Researcher: The target is an AraC effector-binding domain-containing protein, and its site spans helices, strands and loops. The binder is a nanobody.

Target sequence: MSYLLQIVEAEEQPVLSVKTTTSIRDMPDVVGRVYGSIVNHIVQKGGKPIGPAFIAYYNMDMENLIVEIGFPIAGEIEGKGEIVSRSIPAGKRATGFHKGPYGEIGPVYEQLTKFVSEKGYEPTGVVYEYYYNSPNEVSESELLTKIEFLLK

Starting nanobody, numbered sequentially along the chain: DVQLVESGGGLVQPGGSLRLSCAASGFTLYYAIMGWFRQAPGKEREFIGAIGRMSDYTYYADSEQGRFTISRDNSKNTLYLQMNSLRPEDTAVYYCAKFKSIFASLDDPEDYDYWGQGTLVTVSS

The predicted pose of the binder on its target:
């Protein structure tokens, strides 16, 4: 099983997103609502997402998760309400891929953690998950998720 | 192979304390969200609480009254449930379980993909 572990120098990436605090219990409802709202907004502006839906985790406190939920876009699309237009900053990231059920993602996190330490980098603590497909499109064994640790 | 094995159950008097263990193999606990559940006779499985991945943060059921504490020893790949001030109503089979996905319901037993066999706790005078 290859996780394709890499250190990459990423360019700035425009996104539309919602940053919010929620509990892990509420995450399924929050994520579903926010993804729908952002896609509707993008379509209303005549565009489309240029990449996978993502969730950024700013902490790991299950009662008070600070998350940012969004889609990459090609250029500037103005925000609306809670939807903001911003960019994921340019910089170094450690990336890895998980192919399989979401519940089996732990090994990629473990390998990324070891990889970052072995390469001598320090994570910022911000983690992005990118969902390239969904259970509505493929079987669980074919789900593809990219994990990125933002590095200092 | 993912396996979870609970231990530490037994007979305890009301007001007593007990620590349950859940030994995990086939995966590293630190990188998973893990839950504790219980099932009293004739009742549905009840969520007690969970411990987060890559952190020591915990989440407890709204009904939890601060008597139970979830912890993890990463060096032993073992999850714990410390139960204090036990009452006859705490009599149940206690289970640890591995959570499926952040897109699932933390308190729903159907959203856990691996379960231990359970350990019986009986609170009786």
């Amino acid at each position: 099983m290859s996780y394709l572990l890499q250190i990459v120098e990423a360019e700035e990436q425009p996104v539309l997103s919602v940053k919010t605090t929620t509990s892990i219990r509420d995450m399924p409802d929050v994520v579903g609502r926010v993804y729908g709202s952002i896609v509707n907004h993008i379509v209303q502006k005549g565009g489309k997402p240029i990449g996978p839906a993502f969730i950024a985790y700013y902490n790991m406190d299950m009662e008070n998760l600070i998350v940012e939920i969004g889609f990459p876009i090609a250029g500037e699309i103005e925000g609306k309400g809670e939807i903001v237009s911003r960019s994921i900053p340019a910089g170094k990231r450690a990336t890895g891929f998980h192919k399989g059920p979401y519940g089996e993602i732990g090994p990629v996190y473990e390998q990324l953690t070891k990889f970052v330490s072995e390469k001598g980098y320090e994570p910022t603590g911000v983690v992005y998950e990118y969902y390239y497909n969904s259970p509505n499109e493929v079987s669980e064994s074919e789900l593809l998720t990219k994990i990125e640790f933002l590095l200092k | 192979d993912v396996q979870l094995v609970e231990s530490g159950g037994g007979l305890v008097q009301p007001g007593g304390s007990l620590r349950l263990s859940c030994a995990a193999s086939g995966f590293t606990l630190y990188y998973a969200i893990m839950g504790w559940f219980r099932q009293a006779p004739g009742k549905e499985r009840e969520f007690i609480g969970a411990i987060g991945r890559m952190s020591d943060y915990t989440y407890y059921a709204d009904s939890e009254q601060g008597r139970f504490t979830i912890s993890r020893d990463n060096s032993k790949n073992t999850l714990y449930l410390q139960m204090n001030s036990l009452r006859p109503e705490d009599t149940a089979v206690y289970y640890c379980a591995k959570f499926k996905s952040i897109f699932a319901s933390l308190d729903d037993p159907e959203d856990y993909d691996y379960w231990g066999q359970g350990t019986l706790v009986t609170v009786s005078s």

Modeller: Every structure and outcome here comes from prediction, with no affinity measured. Each candidate is compared with its parent, the best design so far.

Researcher: Take S55L+S101F. Binder Ser55 in CDR2 grazes target Met60, and Ser101 in CDR3 rests against target Tyr102. Does the pair compromise predicted binding?

Modeller: Yes, severely, so the parent stays. No reliable pose emerges, and neither mutation can be blamed alone.

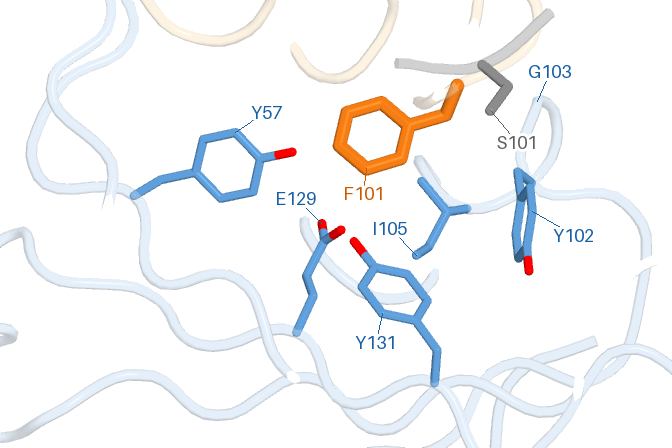
S101F near target Tyr102, Glu129 and Tyr131, with the old side chain gray, the new one orange and target residues blue. Dashes in these pictures mark polar contacts in a single prediction; the text counts only contacts that most of the models share.

Researcher: Binder Arg53 in CDR2 contacts target Tyr109 and forms a salt bridge with target Glu129. What's the verdict on R53I?

Modeller: Unfavorable: much weaker predicted binding, so Arg53 stays. The pose is uncertain, but losing arginine's reach and charge may be the cost.

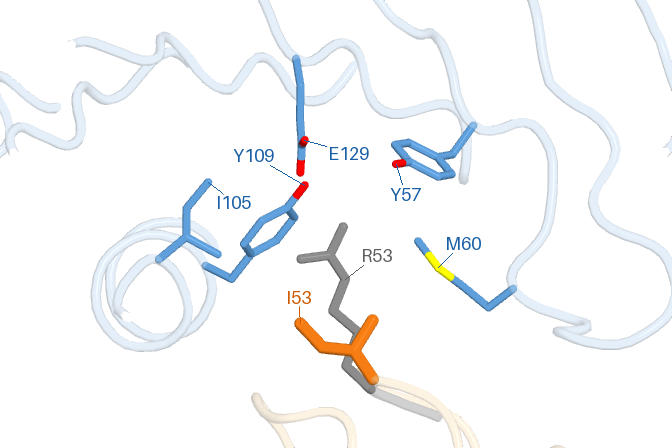
R53I laid onto the parent's pose, near target Tyr109 and Glu129.

Researcher: Binder Tyr31 in CDR1 lies along the target helix at Gly106, Tyr109 and Glu110. Lys100 in CDR3 shares a backbone hydrogen bond with target Gly103. Is Y31K+K100H worse than the parent?

Modeller: Yes, it is predicted to be far worse and is dropped. Without a dependable pose, contacts cannot explain the loss, and the mutations' effects are inseparable.

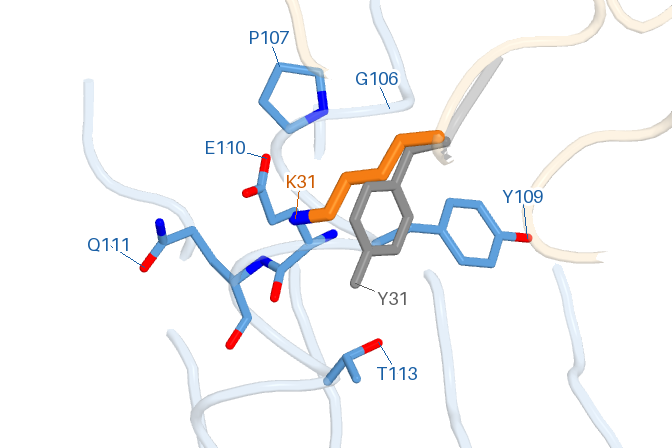
Y31K laid onto the parent's pose, near target Gly106, Tyr109 and Glu110.

Researcher: Gly52 in CDR2 just brushes target Met62. Does G52M compromise predicted binding?

Modeller: Yes, greatly, and glycine stays. The candidate cannot be placed reliably; perhaps there is no room for a long side chain.

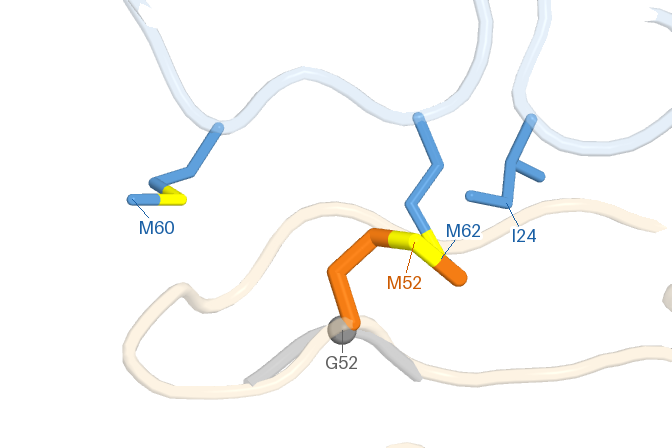
G52M laid onto the parent's pose, near target Ile24, Met60 and Met62.

Researcher: Asp107 in CDR3 only just reaches target Arg25. What's the verdict on D107E?

Modeller: Favorable: stronger predicted binding, making this the parent. Glu107 forms a salt bridge with target Arg25, probably because the extra methylene brings the same charge within range.

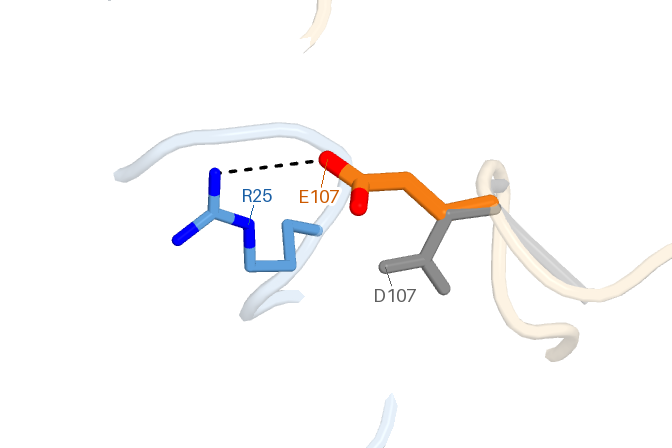
D107E beside target Arg25.

Researcher: Ala32 in CDR1 has no consistent target contact. Is the A32D candidate worse?

Modeller: No, it is predicted to bind better and is carried forward. Asp32 merely skims target Gly103 and Gly106, which hardly explains the gain.

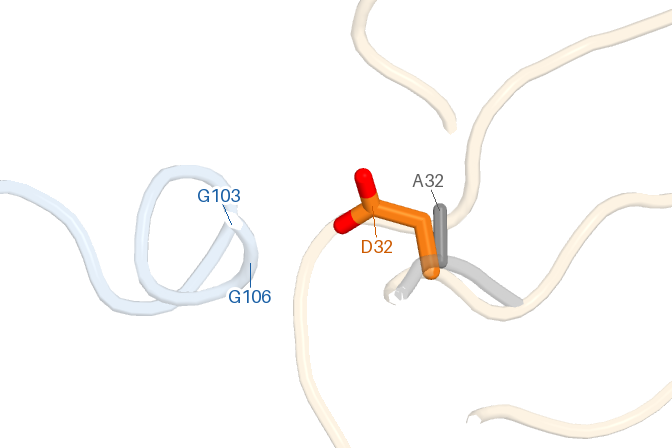
A32D beside target Gly103 and Gly106.

Researcher: Binder Tyr31 now covers target Gly106, Tyr109, Glu110 and Thr113. Does Y31N compromise predicted binding?

Modeller: Yes, by a wide margin, so tyrosine stays. Asn31 hydrogen-bonds to target Glu110 and the Gly106 backbone but loses Tyr109 and Thr113. Binder Thr28 and Tyr59 also lose packing against target Glu110 and Arg25, respectively. The new hydrogen bonds apparently cannot replace a broad ring lying on the helix.

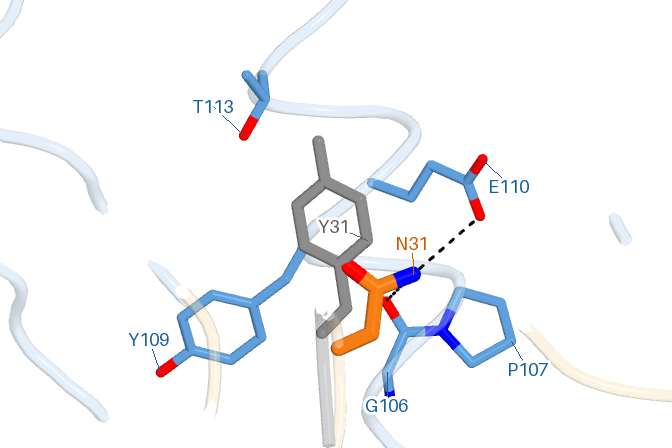
Y31N beside target Gly106, Tyr109, Glu110 and Thr113.

Researcher: Binder Ser101 sits against target Tyr102. What's the verdict on S101H?

Modeller: Indifferent: no real change in predicted binding, so serine remains. His101 meets the same tyrosine, and its ring seems to add nothing.

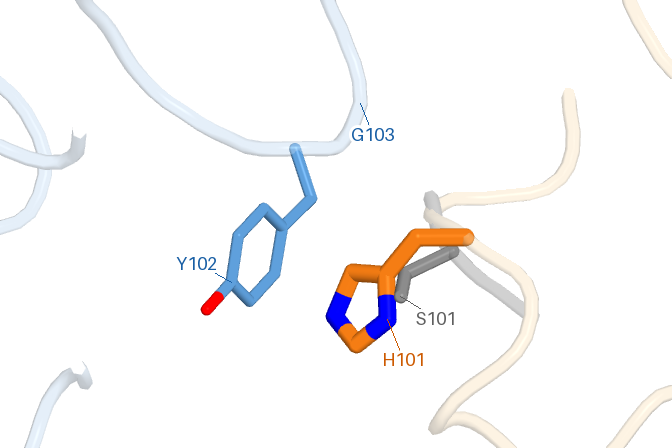
S101H beside target Tyr102 and Gly103.

Researcher: Ile33 in CDR1 nestles against target Met62. Is I33V worse than the parent?

Modeller: Yes, predicted binding is weaker, and isoleucine stays. Val33 scarcely reaches that methionine, and binder Ile102 loses target Ile24. Removing a methyl group likely loosens the hydrophobic fit.

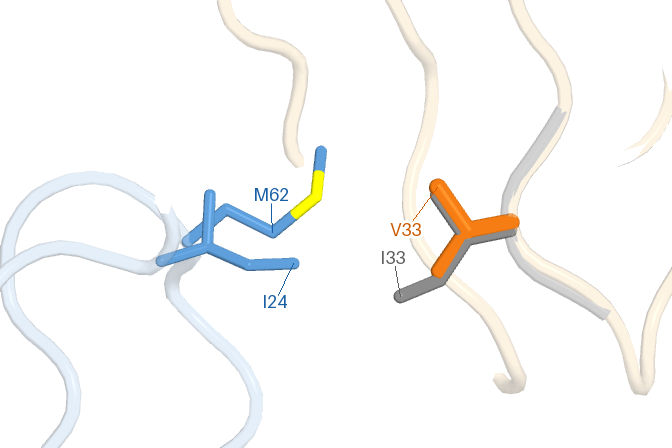
I33V beside target Ile24 and Met62.

Researcher: Leu106 in CDR3 leans on target Ile24. Does L106I compromise predicted binding?

Modeller: No, it's an improvement and becomes the parent. Ile106 contacts both target Ile24 and Arg25, while binder Ser55 settles against target Met60. Branching nearer the backbone may suit this helix surface better.

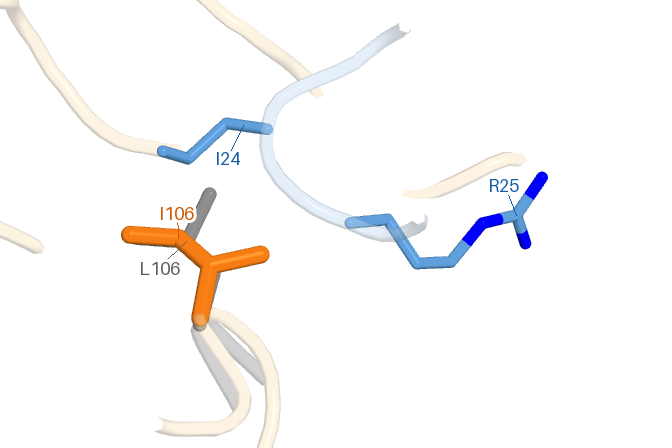
L106I beside target Ile24 and Arg25.

Researcher: In CDR3, Ala104 grazes target Pro28, and Asp111 makes no lasting target contact. What's the verdict on A104D+D111G?

Modeller: Favorable: stronger predicted binding, and both are kept. Their own contacts are unchanged, but binder Ile102 gains target Met27 and Ile55, and binder Glu107 packs against target Arg25. Meanwhile, binder Tyr59 loses that arginine, and binder Lys100 loses its bond to target Gly103. The loop may be settling differently, though neither mutation can take the credit alone.

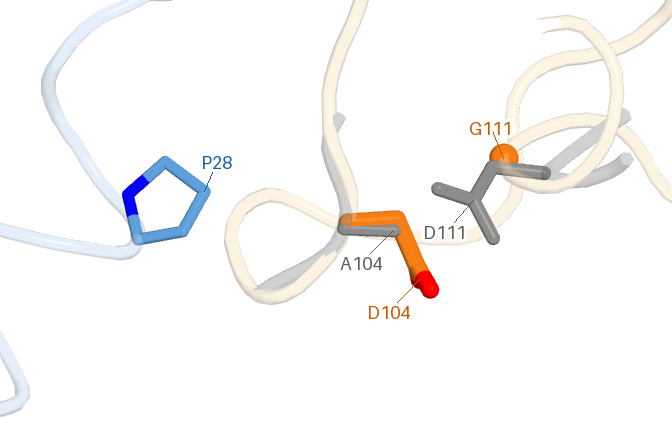
A104D+D111G with target Pro28.

Researcher: Asp113 in CDR3 lightly touches target Gly103. Is D113G worse than the parent?

Modeller: No, predicted binding is comparable, and the parent stays. Gly113 has no regular target contact, while binder Lys100 regains its backbone bond to target Gly103 and binder Tyr114 hydrogen-bonds to target Glu104. Those bonds bring no evident net benefit.

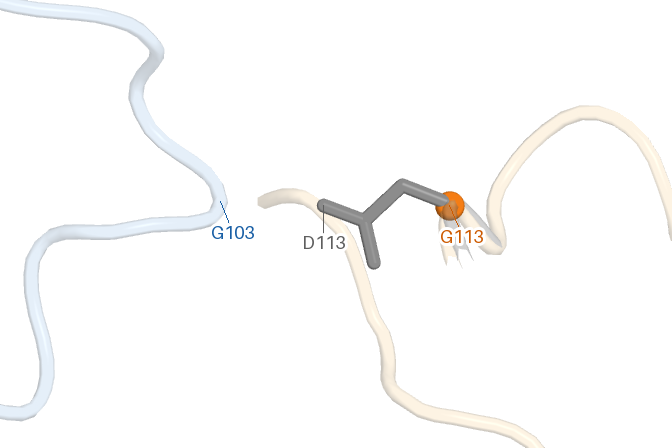
D113G near target Gly103.

Researcher: Y31D replaces the binder ring spanning target Gly106, Tyr109, Glu110 and Thr113. Does it compromise predicted binding?

Modeller: Yes, it does, so Tyr31 remains. Asp31 keeps only target Gly106 and Glu110, placing like charges together, and binder Thr28 loses its hydrogen bond to that glutamate. Repulsion may contribute, but neutral asparagine also fares badly, so losing the ring is the likelier shared cause.

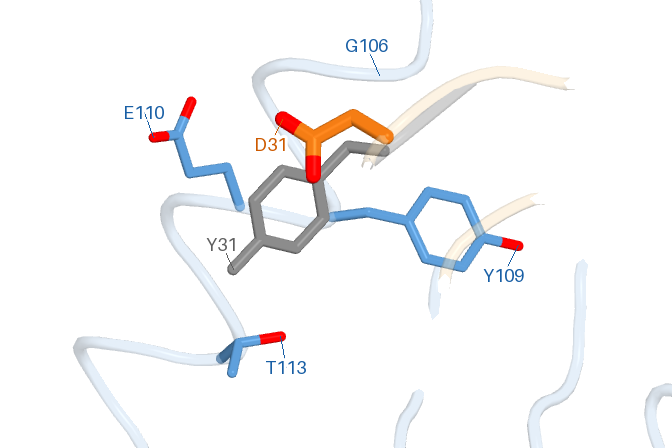
Y31D beside target Gly106, Tyr109, Glu110 and Thr113.

Researcher: In CDR3, Ser101 contacts target Tyr102, and Ile102 contacts target Ile24, Met27 and Ile55. What's the verdict on S101Y+I102F?

Modeller: Unfavorable: far weaker predicted binding, and both are dropped. Tyr101 meets target Tyr102, Ile105 and Tyr131, hydrogen-bonding to Glu129 and Tyr131. Binder Phe102 trades target Ile24 for Tyr57. Binder Arg53 regains a lapsed salt bridge with target Glu129, while binder Glu107 loses its packing against target Arg25. These contacts don't explain so large a loss. The added rings might crowd the loop, but neither is tested alone.

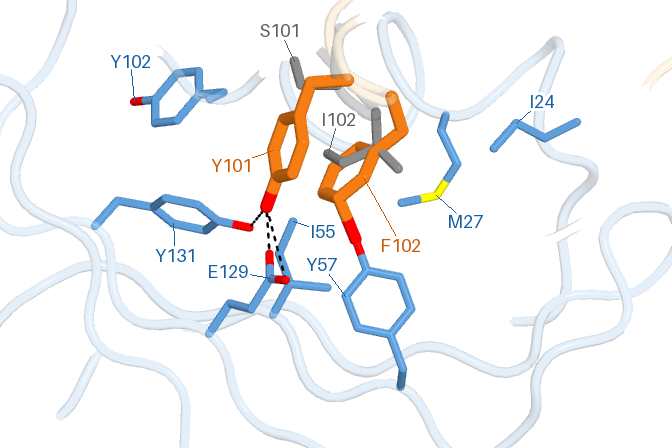
S101Y+I102F among target Ile24, Met27, Ile55, Tyr57, Tyr102, Glu129 and Tyr131.

Researcher: Ile51 in CDR2 makes glancing contact with target Met62. Is I51V worse than the parent?

Modeller: No, they're comparable in predicted binding, so isoleucine stays. Val51 still brushes that methionine, though binder Glu107 loses its packing against target Arg25. So marginal a position probably tolerates trimming.

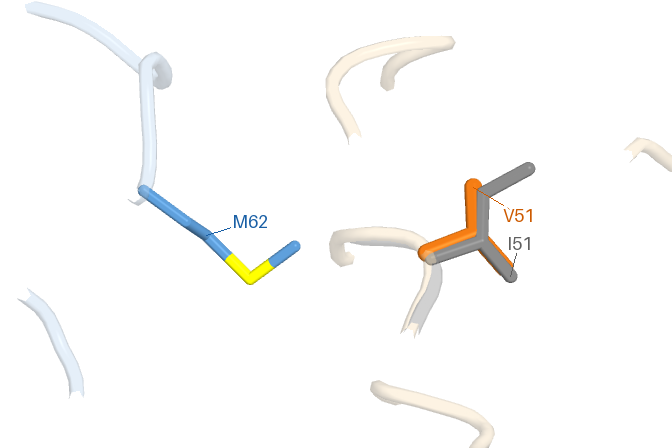
I51V near target Met62.

Researcher: Which design is best overall?

Modeller: The one carrying A32D+A104D+L106I+D107E+D111G. It has a confidently modelled interface and is predicted to bind far better than the start.

Its sequence: DVQLVESGGGLVQPGGSLRLSCAASGFTLYYDIMGWFRQAPGKEREFIGAIGRMSDYTYYADSEQGRFTISRDNSKNTLYLQMNSLRPEDTAVYYCAKFKSIFDSIEDPEGYDYWGQGTLVTVSS

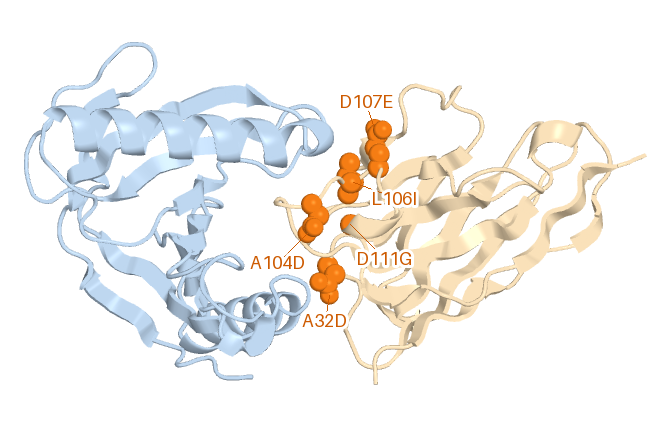
The final complex, with the target pale blue, the binder pale orange and side chains that differ from the start as orange spheres.

Researcher: What does this target want from a binder?

Modeller: The predictions favor an aromatic ring at binder position 31, lying along the target helix from Gly106 to Thr113, and arginine at binder position 53 against target Tyr109. They favor isoleucine at binder positions 33 and 106, meeting target Met62 and Ile24, respectively. Glutamate at binder position 107 reaches target Arg25, although in the final model the salt bridge there comes from framework Asp62. Binder Asp32 and the Asp104 and Gly111 pair help for less clear reasons.

Binder Ile102 and Phe103 cover hydrophobic surface including target Met27, Val31, Ile55 and Tyr131, while binder Tyr57 and Tyr59 line the target loop from Met60 to Glu63, though none is varied alone.

The predictions disfavor short polar residues at binder position 31, methionine at 52, isoleucine at 53 and valine at 33. Both pairs placing phenylalanine or tyrosine at 101 also fare badly, whereas serine suffices. Close, uncrowded packing appears to matter more here than extra hydrogen bonds.